How does a binder grip a surface where exposed hydrophobic side chains lie among charged groups and open stretches of backbone? It has to cover the greasy parts while giving the polar groups partners to replace the water they lose. That was the problem posed by this site on a bacterial carrier domain-containing protein, and the binder was a nanobody. All structures and binding effects here came from model predictions, so experiments might tell a different story.

The target sequence: MSADPTLVAGGNLGEVVRQIVADVLMVPVARVQPTTELVMELGAESIDFLDVVFRLEQALGKKIPLSRWGDFVKERLAGQDLASGITTDIVREFAEHEAAVP

The starting nanobody: QVQLVESGGGLVQTGGSLRLSCAASGRTFHLYAMGWFRQAPGKEREFVSSISSSGGDTFYANSVKGRFTISRDNAKNTVYLQMNSLKAEDTAVYYCAAAFFPFLATDSASAYDYWGQGTQVTVSS

Residues are numbered sequentially along each chain, not by an antibody scheme. In the starting model, the binder's CDR3 loop laid F100, F101 and F103 against the target's helices, while T28 and Y32 in CDR1 met the target around D81 and A83. Each variant was built on the working design, the best so far, and compared with it.

## Variant 1: F100S

With F100S in CDR3, predicted affinity was far lower. The phenylalanine had rested against target S46, F49, L82, A83 and I86, with its backbone hydrogen-bonded to S46. With serine, the nanobody could not be placed reliably. A small hydroxyl side chain probably could not fill the largely hydrophobic space that the ring had occupied.

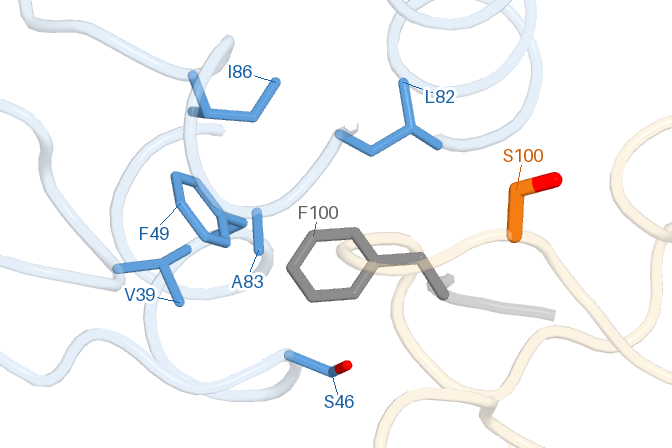
F100S is shown with the old side chain in gray, the new one in orange, and target V39, S46, F49, L82, A83 and I86 in blue. Each close-up shows one of several predicted models, with close polar atoms joined by dashes; the description keeps to bonds found in a majority of the models.

## Variant 2: Y32R

The CDR1 substitution Y32R was predicted to destabilize the complex severely. Tyrosine had hydrogen-bonded to target D81 and the backbone of L82 and A83, while leaning on A83. Arginine might seem a natural partner for aspartate, but no dependable binding arrangement emerged. Its flexible chain presumably could not reproduce the geometry of a hydroxyl held on a rigid ring.

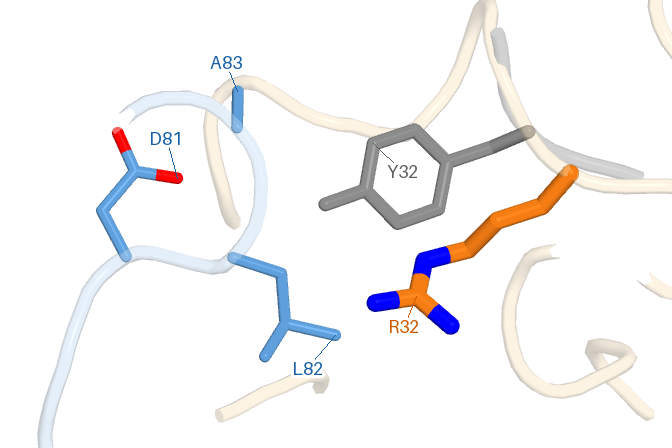
Y32R is shown beside target D81, L82 and A83.

## Variant 3: H30R/L31A/F103W

Together, H30R/L31A/F103W gave higher predicted affinity. In CDR1, arginine brushed target V39 and M40, where histidine had lacked a steady partner, and alanine only grazed V39 and A83, where leucine had packed against A83. In CDR3, tryptophan kept the contacts with target L50 and L66 and exchanged W69 for S46.

Elsewhere, binder R27 gained a salt bridge to target E37, binder T28 reached target M40, and binder F100 reached target V39. Binder Q1 lost its hydrogen bond to the backbone of target G79. The loops may have settled more snugly, though no single substitution could be credited. This became the working design.

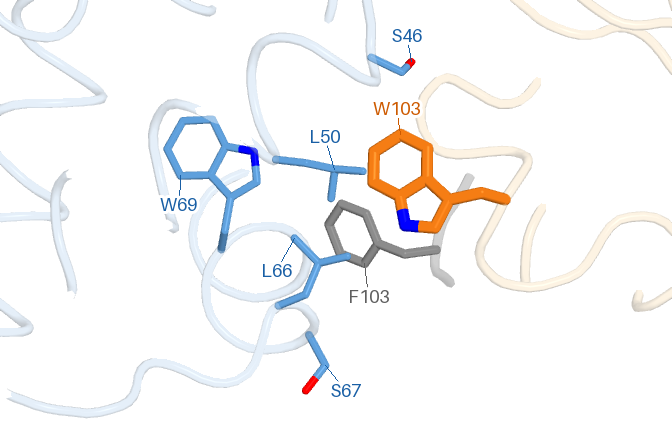
F103W is shown with target S46, L50, L66, S67 and W69.

## Variant 4: T28D

Predicted affinity was much lower after T28D in CDR1. Threonine had nestled against target M40, D81 and A83 and hydrogen-bonded to D81. The variant had no trustworthy bound structure, plausibly because it set one negative carboxylate beside another.

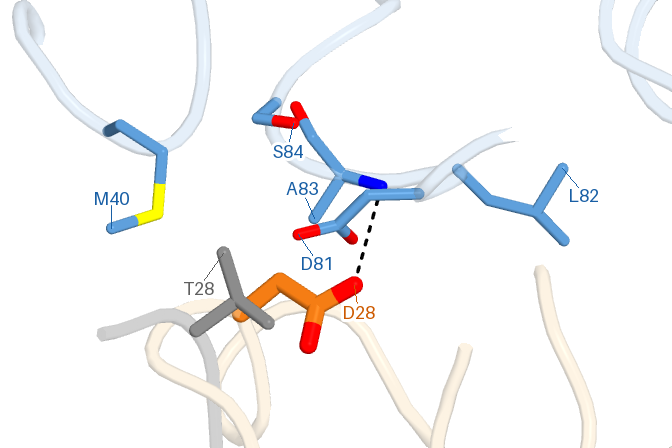
T28D is shown among target M40, D81, L82, A83 and S84.

## Variant 5: R27L/T28Y/R30E

The CDR1 combination R27L/T28Y/R30E was predicted to destabilize the complex. Leucine lay against target D81, giving up the salt bridge to E37. Tyrosine kept target A83 and bonded to D81 through its backbone, but no longer packed against M40 or D81. Glutamate found no lasting partner. Binder Y114 gained contact with target L82, while binder F101 lost target K74. The missing charge pair was a plausible cost, but the three effects could not be separated.

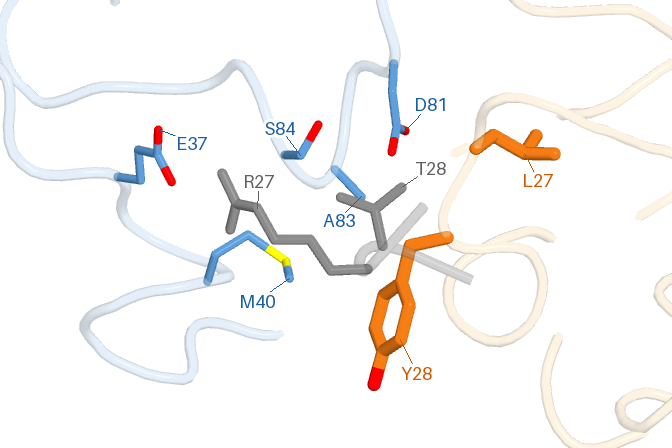
T28Y and R27L are shown with target E37, M40, D81, A83 and S84.

## Variant 6: R30Y

R30Y alone led to lower predicted affinity. Tyrosine skimmed target V39 and M40 much as arginine had. However, binder R27 lost its salt bridge to target E37, which may have outweighed new packing between binder D113 and target K74. A residue at the rim can apparently matter through its neighbors.

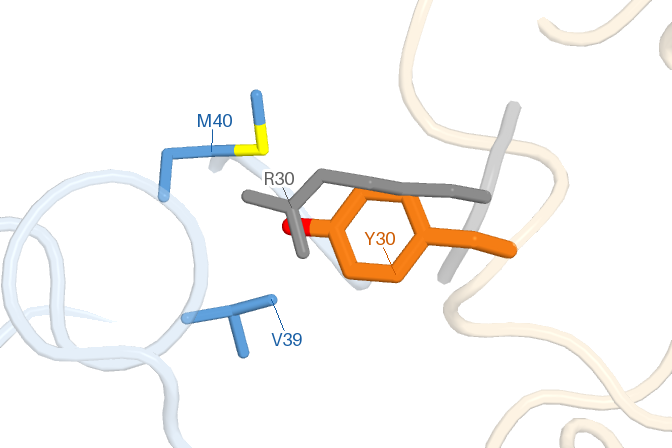
R30Y is shown next to target V39 and M40.

## Variant 7: T28A

T28A left predicted affinity essentially unchanged. Alanine lost the hydrogen bond to target D81 and made only glancing contact with M40, D81, A83 and S84. Binder R27 picked up target M40, while binder F100 lost target L82. The hydrogen bond thus looked dispensable, suggesting that aspartate's earlier problem lay in what it added. The working design kept threonine.

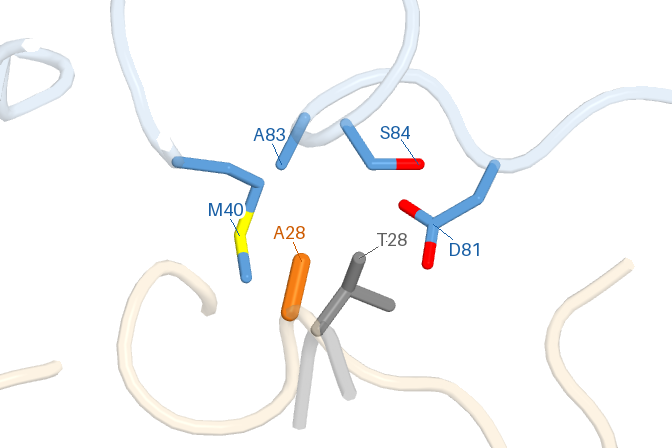
T28A is shown with target M40, D81, A83 and S84.

## Variant 8: R27G

A large destabilization was predicted for R27G. The salt bridge to target E37 disappeared, and glycine scarcely reached target D81. Binder T28 also lost its packing against target D81 and A83, although binder P102 settled against target S46. Glycine probably loosened CDR1 as well as removing its charge pair.

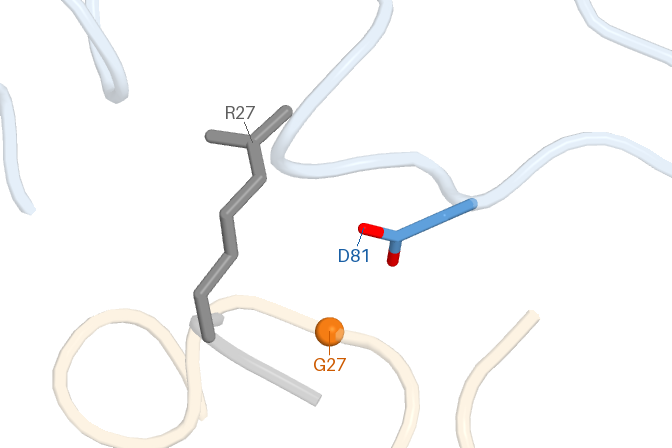
R27G is shown near target D81, with the old binder laid onto the new pose.

## Variant 9: R30H/A31V/D113I

For R30H/A31V/D113I, predicted affinity was far lower. The two CDR1 residues had touched the target only lightly, whereas D113 in CDR3 had formed a salt bridge with target K74. No reliable complex remained to inspect. Isoleucine cannot pair with lysine, and branched valine may have crowded CDR1, but neither explanation was tested separately.

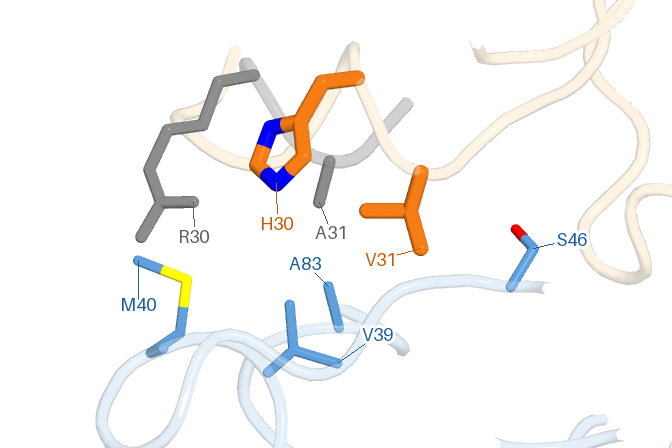
A31V and R30H are shown with target V39, M40, S46 and A83.

## Variant 10: P102T

P102T in CDR3 was predicted to stabilize the complex. Proline had just grazed target S46, and threonine made no consistent contact. Binder F101 gained packing against target L82, while binder W103 lost target L66. That exchange did not clearly explain the gain, though removing proline's backbone constraint may have let the loop relax. The substitution was carried forward.

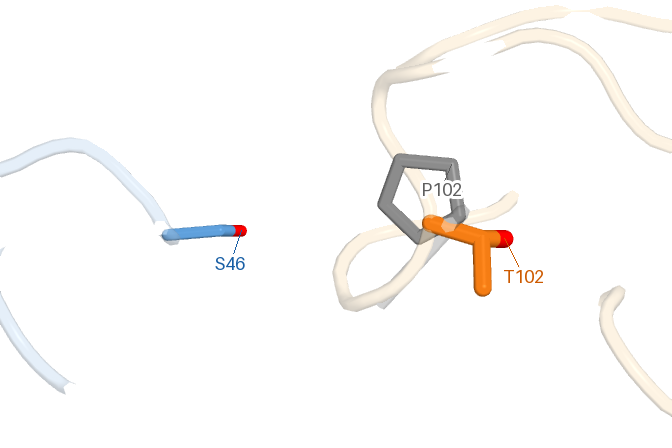
P102T is shown beside target S46.

## Variant 11: R30Y

On this new working design, R30Y gave much lower predicted affinity. Tyrosine packed against target M40, which arginine had only brushed, and binder F101 gained target W69. Yet the bridge from binder R27 to target E37 was lost again. Extra hydrophobic contact seemed a poor trade for it.

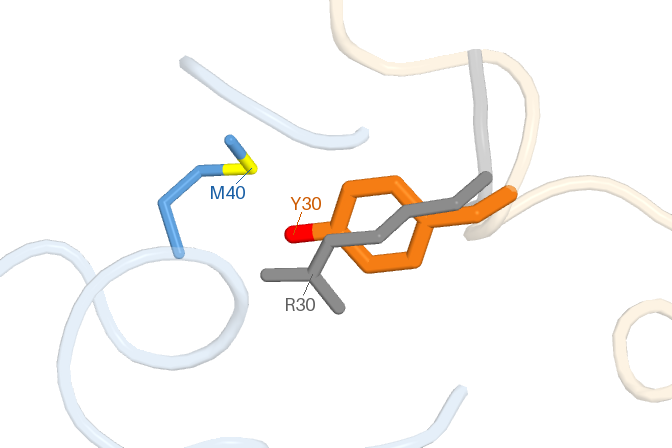
R30Y is shown with target M40.

## Variant 12: W103T

The CDR3 substitution W103T was predicted to destabilize the complex. Tryptophan had been lying against target S46, whereas threonine held no steady contact. The shorter side chain probably could not span the gap to the target's helix.

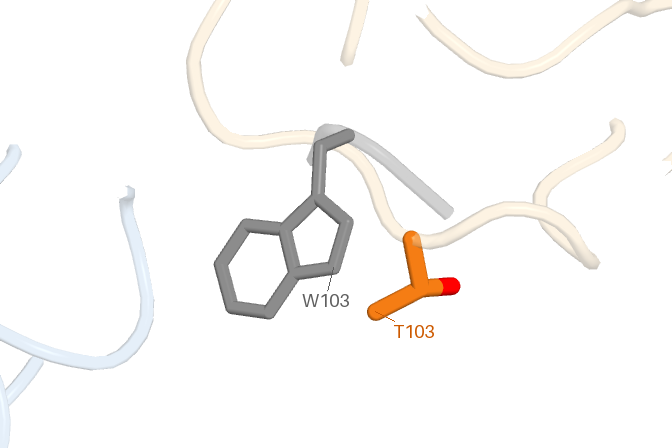
W103T is shown with the old binder laid onto the new pose and no target residue close enough to draw.

## Variant 13: S53T

Predicted affinity was higher with S53T in CDR2. Neither serine nor threonine engaged the target steadily, but binder T102 gained a hydrogen bond to target S46. The added methyl group may have helped position CDR3 from within the nanobody. S53T joined the working design.

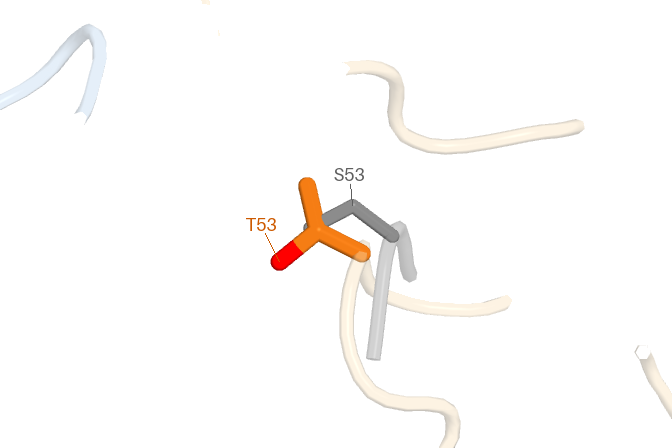
S53T is shown with no target residue near enough to draw.

## Variant 14: Y114L

At the end of CDR3, Y114L lowered predicted affinity. Tyrosine had hydrogen-bonded to the backbone of target Q80 and L82 and rested on L82, and leucine kept none of this. Binder V2 also lost target D81, and binder D113 lost target L82. Hydrophobicity alone appeared insufficient where the target offered backbone groups to a hydroxyl.

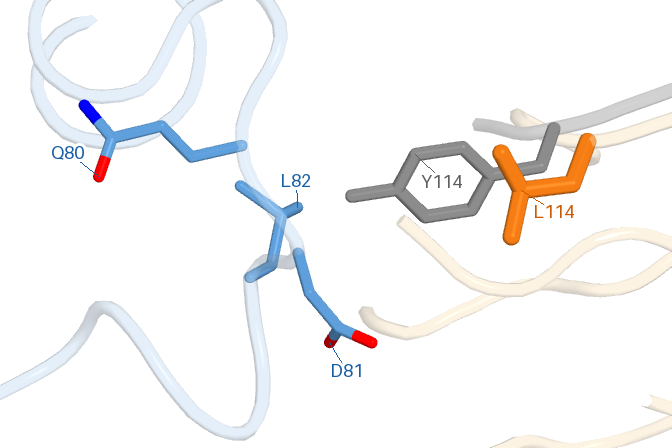
Y114L is shown alongside target Q80, D81 and L82.

## Variant 15: T28N

T28N was predicted to destabilize the complex strongly. Asparagine preserved the hydrogen bond to target D81 and the contacts with M40 and A83, but stopped packing against D81. Farther away, binder V2, R27 and W103 lost target D81, E37 and I47, respectively. Since alanine had been tolerated and neutral asparagine was not, shape probably mattered here as well as charge.

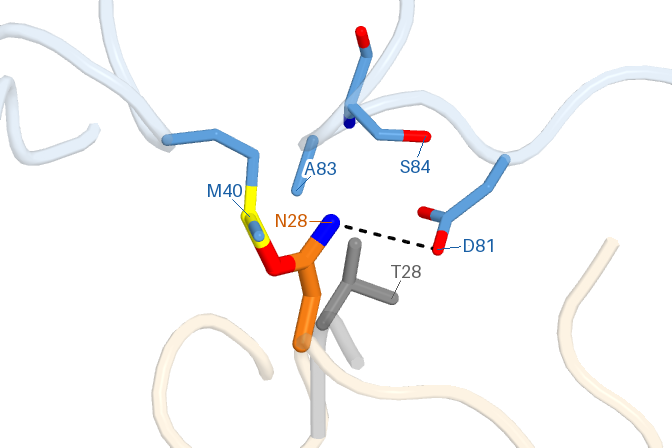
T28N is shown among target M40, D81, A83 and S84.

## Variant 16: R30Y/Y32E/T102R

With R30Y/Y32E/T102R, predicted affinity was far lower. No credible bound arrangement was found. Glutamate replaced the tyrosine that had bonded to target D81, presumably bringing like charges together, and bulky arginine replaced the threonine bonded to target S46. R30Y had already been unfavorable alone, so any of the three could have contributed.

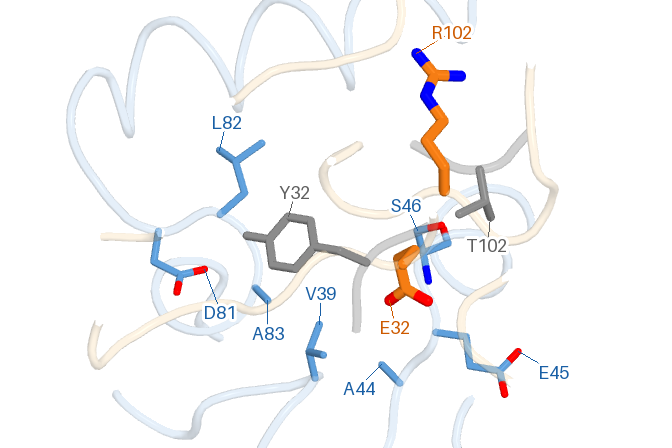
Y32E and T102R are shown with target V39, A44, E45, S46, D81, L82 and A83, with the variant laid onto the earlier design's pose.

## What the predictions favored

The best design overall was variant 13, carrying H30R/L31A/S53T/P102T/F103W. Its predicted affinity was far higher than that of the starting nanobody, and its interface was modelled with confidence.

The final sequence: QVQLVESGGGLVQTGGSLRLSCAASGRTFRAYAMGWFRQAPGKEREFVSSISTSGGDTFYANSVKGRFTISRDNAKNTVYLQMNSLKAEDTAVYYCAAAFFTWLATDSASAYDYWGQGTQVTVSS

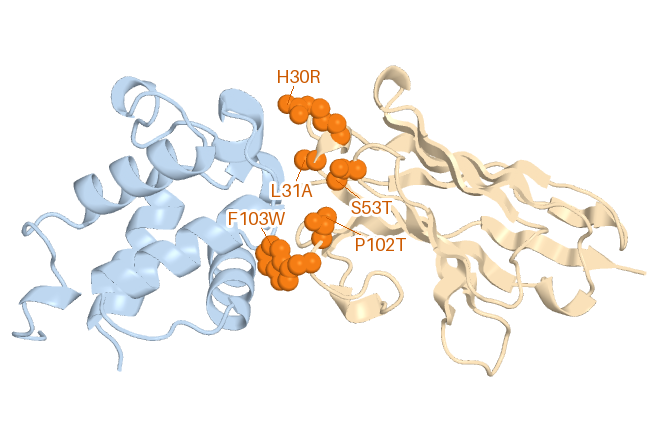
The whole final complex is shown with the target in pale blue, the binder in pale orange, and side chains that differ from the start as orange spheres.

Against the target's helices, the predictions favored large aromatic side chains in CDR3. Binder F100 covered target V39, L82, A83 and I86, and binder W103 covered target S46, I47 and L50. Binder F101 lay against target V73 and its neighbors, although it was never substituted.

Around those rings, they favored well-placed polar partners: binder R27 for target E37, and binder tyrosines 32 and 114 for the target stretch from Q80 to A83. Every variant seen to lose the E37 bridge had lower predicted affinity. Binder D113 paired with target K74, but was changed only in combination. Threonine was preferred at binder positions 102 and 53, the first bonding to target S46 and the second apparently helping indirectly. Binder position 28 suited a compact threonine or alanine.

On the binder, the predictions argued against aspartate or asparagine at 28, tyrosine at 30, a charged residue at 32, and small polar replacements for the rings at 100 and 103.